Antibody recognition of the chemotaxis protein CheW

CheW is an adaptor that couples bacterial chemoreceptors to the kinase CheA. The target here was a CheW from Bacillota, and the binder was an antibody Fv.

Target sequence: MSGAAAKRTVQDQAQLVVFQLAGEYYAVDIHQVREIIRVPDITRVPRTPDFVEGVINLRGNVIPIIDLRKRFGMEASEGGDEQRIVVVELDDKTLGVIVDAVTEVLRIDGAAIEPPSPYIVSVDTQYMTGIARVDERLIIMLDVGRVLSAGERDALRRFEGEPAADVDI

Starting antibody: VH: EVQLVESGGGLVQPGGSLRLSCAASGFSISSSIMHWVRQAPGKGLEWVASIDAEFDATSYADSVKGRFTISADTSKNTAYLQMNSLRAEDTAVYYCARMEPPIRTEDGPPLRVNYWGQGTLVTVSS VL: DIQMTQSPSSLSASVGDRVTITCRASQSISFFLAWYQQKPGKAPKLLIYSGSYLASGVPSRFSGSRSGTDFTLTISSLQPEDFATYYCQQYYGNPTFGQGTKVEIK

This is the structural model for those sequences.
């Protein structure tokens, strides 16, 4: 009788949108992703945290835009043709995150996802749901809801559903 | 262009077996999760089974576990539903589908698609 | 599996009416909810995904919204081509559908 791994179910698979920040691979659950757009002109909004680049008008809706490099304390991006905004759902709200490139949609075995280790990087692990190793790559899985504090999410709610020109400064 | 074509439906007696095929074109079935969804005459939609051919992963509705087997042949780009021990309540139109919510992109096709075949009728009757 | 309770099972309406159809999930499914339209003899057609996003080519009179585990499909001004059966479907786990709502001519 084989001692092979238990039969897999489709629910054992994670589906990820994989992107790059500063040469490293990150991912969010595909079910959080609504669309991927080029970086348009971003309207700066005063009195927001440094990692908030501003807002955009996406088909009549005002969406706040977050710079993940700034949120994670990384060096600023040179900006390039590969740069994208990943539009995600955060609780009942939509926001965009700037990434260096979106590389692929990837399905992985849920059993290959390692939990964040409290003994390695406790501060950075607060943003993570897991770590996956695929084809010699380390992919850091993020929960967008953990990237922003509850207060930061509340502060960003003032922009939802309004045209960019109507945003109260 | 994405296409899904079901075949293999027909009339079968209770306790019998039937194998449905879903031929895909315009994408590789190993790149997505494929589903079978059925609809009994005059009734609603019922998910039956799913396969992720890349990981050899399957899931089944409770109503068909142990009787139905979903499989895929990536070299033929075809998914299959083997239906054994058929019952009258298995009478339905069987659709194969990709049921992925689209991810819109500005410069190209969506990263994911929602697409259904035309369906194939299975009738289980004496 | 996650149960989707859809209501009403049928409704009668006139062209120009506002129509509202609801689905309630048996547990949290975040925004992972789709709405389909199905006409007799045809496969279902995706209308709404992610709770509120219109699929390509879907008219703006269709809208979706979410409040907790309750989801609503609204047709703001019913047109003759909108008489059909509508299904919600969750994709948080293994797919499950509501029982459907048949929208008929009054």
């Amino acid at each position: 009788m084989s001692g092979a791994a238990a039969k897999r179910t489709v629910q054992d698979q994670a589906q990820l949108v994989v992107f790059q920040l500063a040469g490293e691979y990150y991912a969010v659950d595909i079910h959080q992703v609504r669309e991927i757009i080029r970086v348009p002109d971003i309207t700066r909004v005063p009195r927001t945290p440094d990692f908030v680049e501003g807002v955009i008008n996406l088909r009549g809706n005002v969406i706040p835009i977050i710079d993940l490099r700034k949120r994670f304390g990384m060096e600023a991006s040179e900006g390039g043709d590969e740069q994208r905004i990943v539009v995600v759902e955060l609780d009942d709200k939509t926001l965009g995150v700037i990434v260096d490139a979106v590389t692929e949609v990837l399905r992985i075995d849920g059993a290959a996802i390692e939990p964040p280790s409290p003994y390695i990087v406790s501060v950075d692990t607060q943003y993570m749901t897991g770590i996956a190793r695929v084809d010699e790559r380390l992919i850091i899985m993020l929960d967008v809801g953990r990237v922003l504090s509850a207060g930061e999410r509340d502060a960003l709610r003032r922009f939802e559903g309004e045209p960019a020109a109507d945003v109260d400064i | 262009e994405v296409q899904l074509v079901e075949s293999g439906g027909g009339l079968v007696q209770p306790g019998g077996s039937l194998r449905l095929s879903c031929a895909a074109s315009g994408f590789s079935i190993s790149s997505s999760i494929m589903h079978w969804v059925r609809q009994a005459p005059g009734k609603g939609l019922e998910w039956v089974a799913s396969i992720d051919a890349e990981f050899d992963a399957t899931s089944y509705a409770d109503s068909v576990k142990g009787r139905f087997t979903i499989s895929a042949d990536t070299s033929k780009n075809t998914a299959y539903l083997q239906m054994n021990s058929l019952r009258a309540e298995d009478t339905a139109v069987y659709y194969c589908a990709r049921m992925e919510p689209p991810i819109r992109t500005e410069d190209g096709p969506p990263l994911r698609v929602n697409y259904w075949g035309q369906g194939t009728l299975v009738t289980v009757s004496s | 599996d996650i149960q989707m309770t859809q209501s009403p099972s049928s409704l009668s309406a006139s062209v120009g009416d506002r129509v509202t159809i609801t689905c309630r999930a048996s547990q949290s499914i975040s925004f992972f909810l789709a709405w389909y339209q199905q006409k007799p003899g045809k496969a279902p057609k995706l209308l709404i995904y992610s709770g509120s996003y219109l699929a390509s080519g879907v008219p703006s009179r269709f809208s979706g919204s979410r409040s907790g585990t309750d989801f609503t499909l609204t047709i703001s001004s019913l047109q003759p081509e909108d008489f059909a059966t509508y299904y919600c479907q969750q994709y948080y786990g293994n797919p499950t559908f509501g029982q459907g709502t048949k929208v008929e001519i009054k």

The site ran from CheW residues R8–Q15 across a strand carrying V105 and R107 to the stretch I30–R38, with R59, E89 and D92 at its margins. Antibody residues are marked HC (heavy chain) or LC (light chain) and numbered sequentially along each chain; unmarked residues belong to CheW. Each round was compared with the baseline, the best design up to that point. All structures and effects were computed predictions for the interface, and none was measured.

1. For predicted binding to CheW, HC R112N was beneficial. The arginine, in CDR-H3, had rested against I30, whereas the asparagine only grazed Q15, I30 and V105. No new bond explained the gain, but removing a long, charged side chain from beside hydrophobic residues may have helped. The swap entered the baseline.

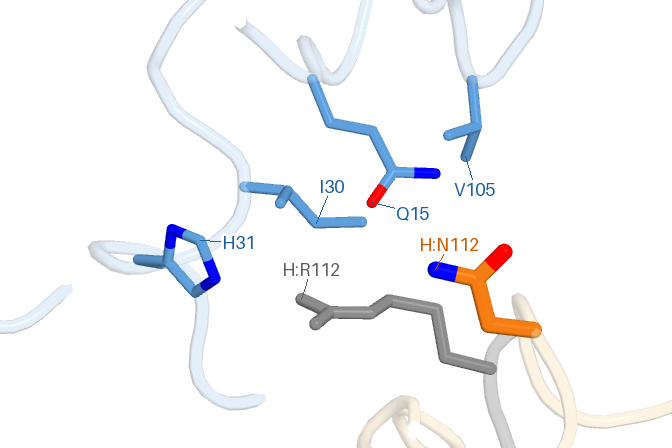
HC R112N is shown near CheW Q15, I30, H31 and V105, with the old side chain gray, the new one orange and target residues blue. The close-ups each come from a single predicted structure, whose polar contacts are dashed; the text follows the consensus of the predictions, so the two can differ.

2. With HC S50I + HC F55R in place, the antibody was predicted to bind far worse. In CDR-H2, the isoleucine lay against V10 as the serine had. The phenylalanine had covered Q13, R107, I108 and D109; the arginine kept all but D109 and added backbone hydrogen bonds. Nearby, HC I33 left V10, and HC S30 and HC E54 lost their bonds to R107. Crowding near V10 or a positive charge beside R107 could have been responsible. Neither swap was kept.

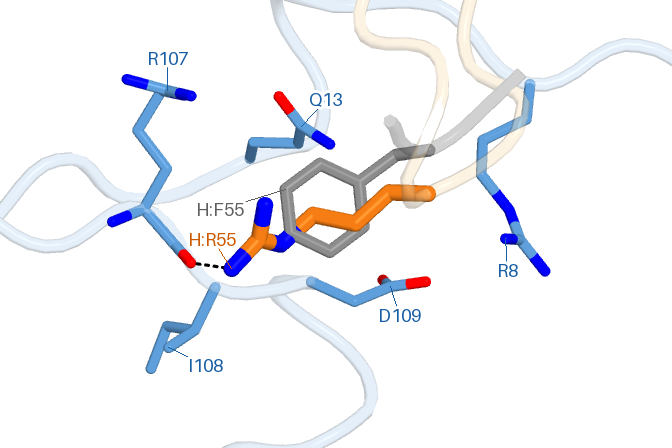
HC F55R is shown with CheW R8, Q13, R107, I108 and D109.

3. The sequence containing HC F55G + HC R104Y was modelled as binding more loosely. Glycine gave up the ring's entire packing surface, leaving a backbone hydrogen bond to R8. The tyrosine preserved the main-chain bond to I36 and removed a positive charge near R59. Loss of the phenylalanine seemed the likelier cause, although the pair was not separated. The baseline stood.

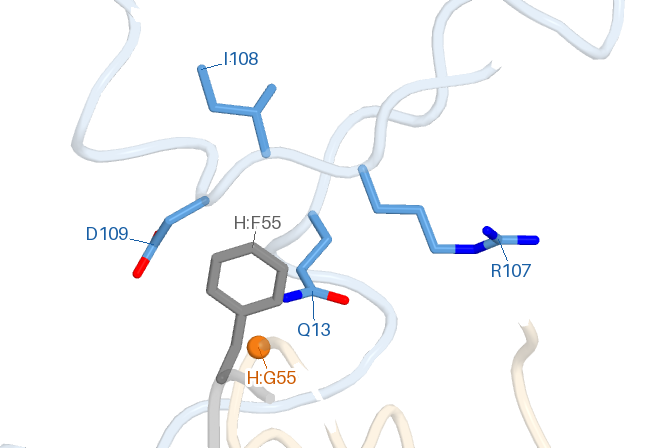
HC F55G is shown with CheW Q13, R107, I108 and D109.

4. With LC Y92W, predicted affinity stayed about where it was. Tyrosine and tryptophan alike only brushed Q11, so the larger ring in CDR-L3 apparently found no further surface to cover. The tyrosine was retained.

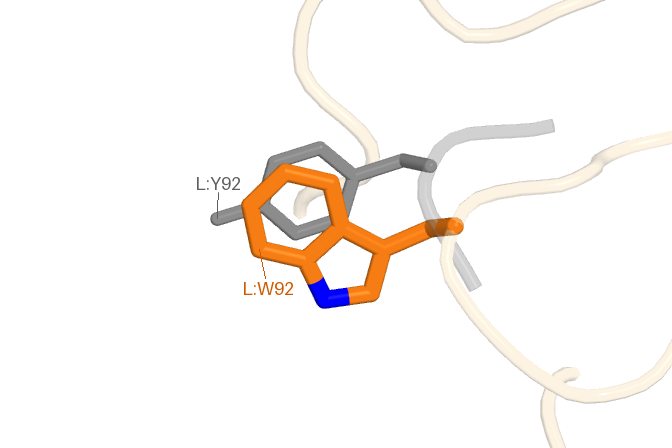
LC Y92W is shown, with no CheW residue close enough to be drawn.

5. The next swap was LC S50R, and predicted binding was greatly diminished by it. The CDR-L2 serine had made a backbone hydrogen bond with R34. The arginine instead reached the main chain of H31 and V33 and lay against R34, while LC F31 lost contact with R34 and LC R66 lost its salt bridge to D92. Extra bulk, perhaps aggravated by like charge, probably disturbed the fit around R34. The swap was discarded.

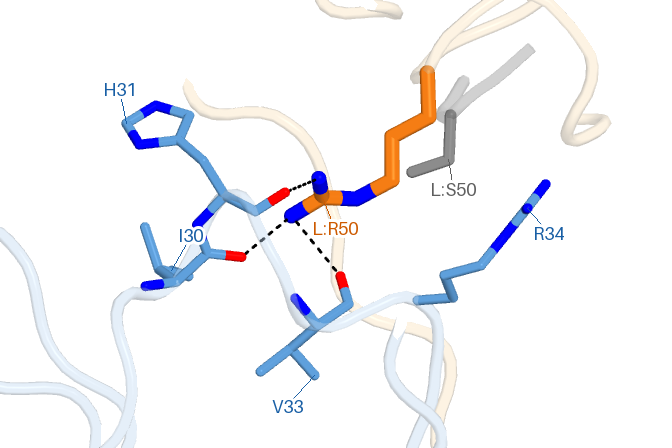
LC S50R is shown with CheW I30, H31, V33 and R34.

6. HC E54K + HC L111S was expected to strengthen the complex. The lysine gave up the glutamate's salt bridge and scarcely reached R107, and the serine abandoned the leucine's contact with V105. Elsewhere, the salt bridge to R38 passed from HC D107 to HC E106, and HC R104 settled against R59. The local losses did not explain the gain, which may have reflected a repositioned CDR-H3. Both swaps joined the baseline.

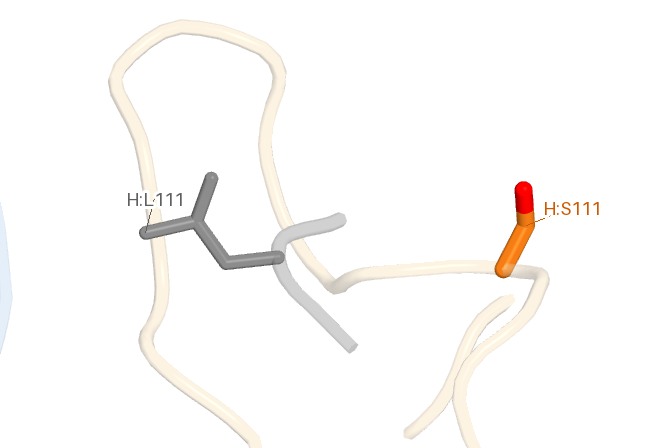
HC L111S is shown with the old binder laid onto the new pose, and no CheW residue close enough to be drawn.

7. For predicted binding, LC F31S + LC F32N was favorable. The first CDR-L1 ring had lain across V33, R34 and E89, and the serine replacing it hydrogen-bonded to E89. The asparagine kept the second ring's contact with H31 and added a bond to its backbone. CDR-H3 also gained contacts: HC E100 bonded to Q15, HC P101 met I30, and HC R104 paired with the R34 main chain. Small polar groups plausibly suited this largely polar patch and allowed a closer fit. The swaps were carried forward together.

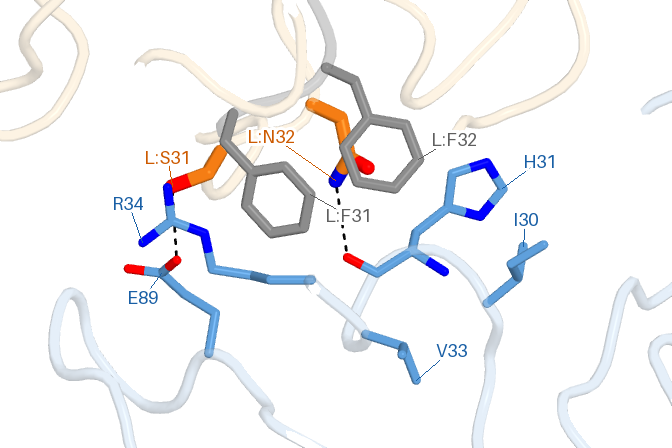
LC F31S + LC F32N is shown with CheW I30, H31, V33, R34 and E89.

8. With LC S30R + LC N94P in place, the model suggested much the same binding. The arginine reached Q32 and E89 without forming a salt bridge, where the serine had hardly touched the target. Proline exchanged the asparagine's hydrogen bond to Q11 for simple packing, and HC S59 picked up a bond to Q11, possibly compensating. The baseline was unchanged.

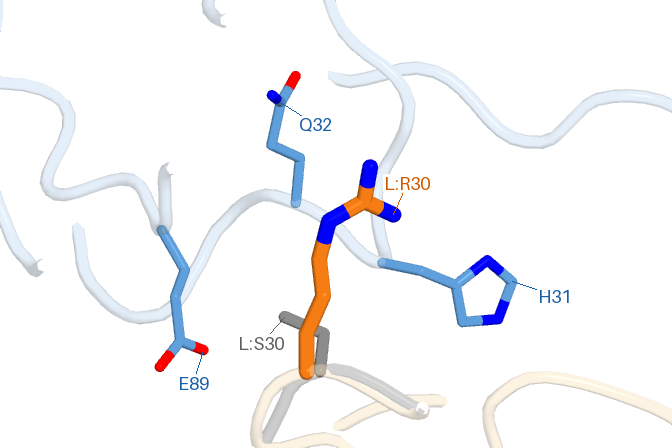
LC S30R is shown with CheW H31, Q32 and E89.

9. The sequence containing LC S30G bound about as tightly in the prediction. The serine had only skimmed H31 and E89, and glycine stayed marginally near E89. Together with the preceding round, this suggested a tolerant position at the rim. The swap was not adopted.

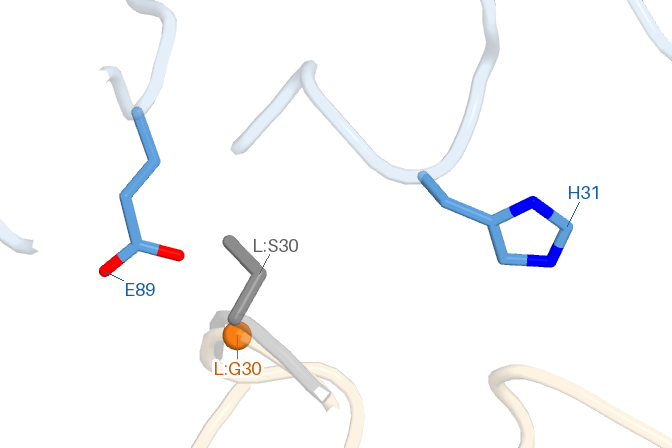
LC S30G is shown with CheW H31 and E89.

10. With HC I103V + HC E106F, computed affinity held roughly level. Valine touched the same residues as isoleucine: I30, V33, E35 and I36. Phenylalanine lost the glutamate's salt bridge to R38 but lay against I37, R38 and R84, with a main-chain bond to I36. Packing may have stood in for charge pairing. Neither swap was retained.

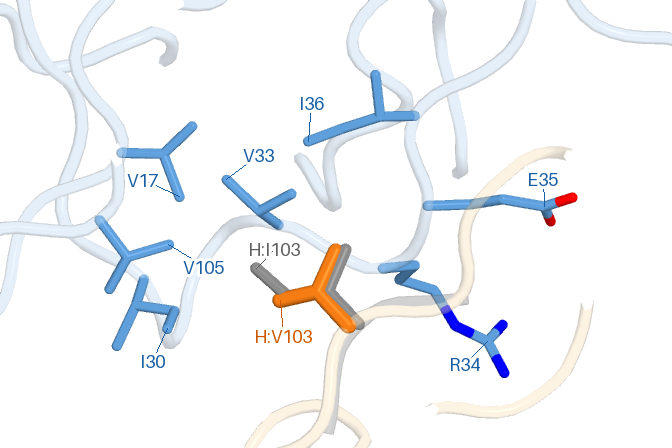
HC I103V is shown with CheW V17, I30, V33, R34, E35, I36 and V105.

11. LC S50W + LC Y53R came next, and modelled binding was sharply reduced. Tryptophan spread over H31–R34 and E89 but lost the serine's hydrogen bonds to R34. Arginine traded the tyrosine's packing on R34 and E35 for a salt bridge to E35, bringing its charge near R59. HC R104 also lost its main-chain bond to R34. As in round 5, a large residue at LC position 50 may have pushed its neighbors out of place, though the second swap could have contributed. Both were dropped.

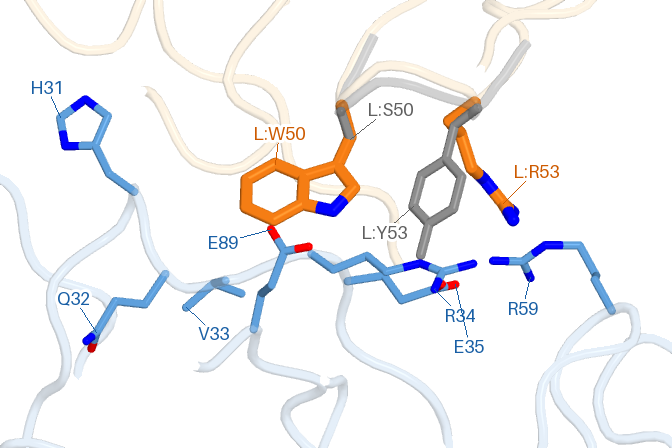
LC S50W + LC Y53R is shown with CheW H31–E35, R59 and E89.

12. HC S50T + HC R104E was expected to weaken the complex greatly. Glutamate kept the main-chain bonds to R34 and I36 and removed the like charge near R59, but no longer packed against that residue. Threonine pressed on V10, which the serine had only grazed. As in round 2, HC I33 left V10 and HC S30 lost its bond to R107. That repetition suggested crowding by a branched residue at HC position 50, without clearing the glutamate. The baseline remained.

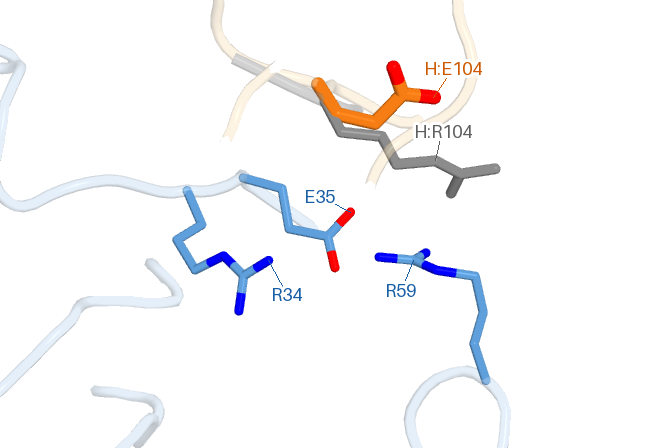
HC R104E is shown with CheW R34, E35 and R59.

13. For predicted binding, HC S59M + LC Y53N was detrimental. Methionine lay along T9, V10 and Q11 but forfeited the serine's hydrogen bond to the V10 backbone. Asparagine lost the tyrosine's packing on R34 and E35 and its bond to E35, while LC S50 and HC R104 lost their bonds to R34. Either loss of anchoring could have accounted for the decline, and the pair was set aside.

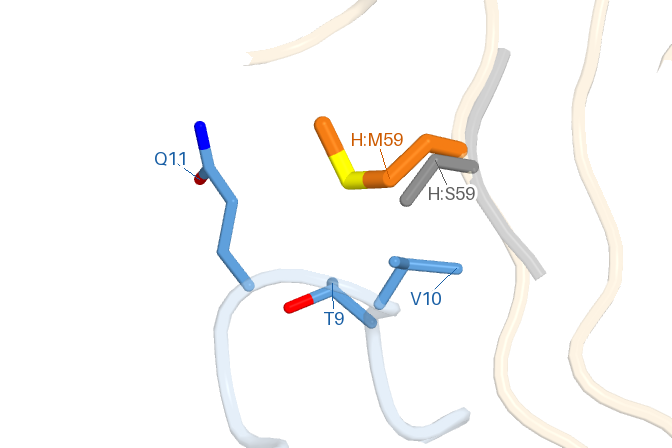
HC S59M is shown with CheW T9, V10 and Q11.

14. With HC S32A + HC S50G in place, the antibody was predicted to bind about the same. Alanine remained at the fringe of R107, and glycine at the fringe of V10, like the serines before them. Neither hydroxyl appeared important, and HC position 50 seemed to accept shrinking more readily than enlargement. The swaps were not kept.

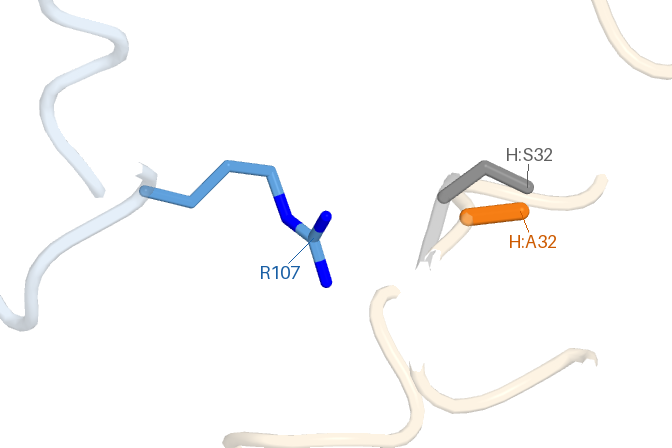
HC S32A is shown with CheW R107.

The best design was the baseline from round 7, carrying HC R112N + HC E54K + HC L111S + LC F31S + LC F32N. It was predicted to bind far better than the starting antibody, with a confidently modelled interface.

Final antibody: VH: EVQLVESGGGLVQPGGSLRLSCAASGFSISSSIMHWVRQAPGKGLEWVASIDAKFDATSYADSVKGRFTISADTSKNTAYLQMNSLRAEDTAVYYCARMEPPIRTEDGPPSNVNYWGQGTLVTVSS VL: DIQMTQSPSSLSASVGDRVTITCRASQSISSNLAWYQQKPGKAPKLLIYSGSYLASGVPSRFSGSRSGTDFTLTISSLQPEDFATYYCQQYYGNPTFGQGTKVEIK

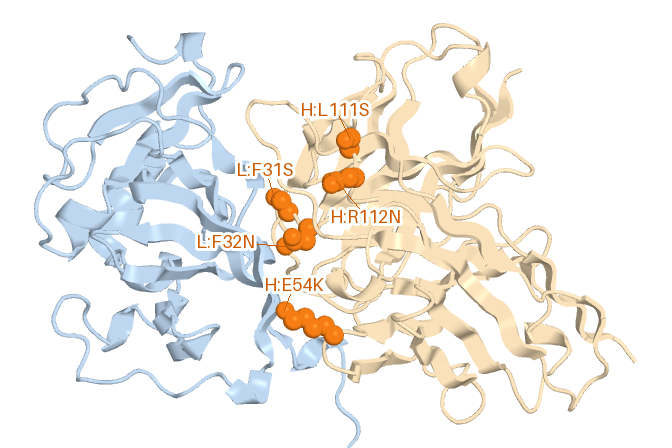
The final complex is shown with CheW pale blue, the antibody pale orange, and side chains that differ from the start as orange spheres.

Around R107 and V10, the predictions favored an aromatic ring at HC F55, an acidic partner for R107 at HC D52, and small residues at HC positions 50 and 59, the latter bonding to the V10 backbone. In the center they favored a branched hydrophobic residue at HC position 103, main-chain pairing of HC R104 with R34 and I36, and a short, neutral residue at HC position 112. Along H31–E35 and E89, they favored small hydrogen-bonding side chains at LC positions 31, 32 and 50, with LC Y53 covering R34 and E35.

The clearest thing to avoid was bulk at LC position 50. Enlarging HC S50 or HC S59, or replacing HC F55, HC R104 or LC Y53, also accompanied weaker predicted binding, though only in paired swaps. Added packing or salt bridges did not rescue designs that lost the hydrogen bonds around R34.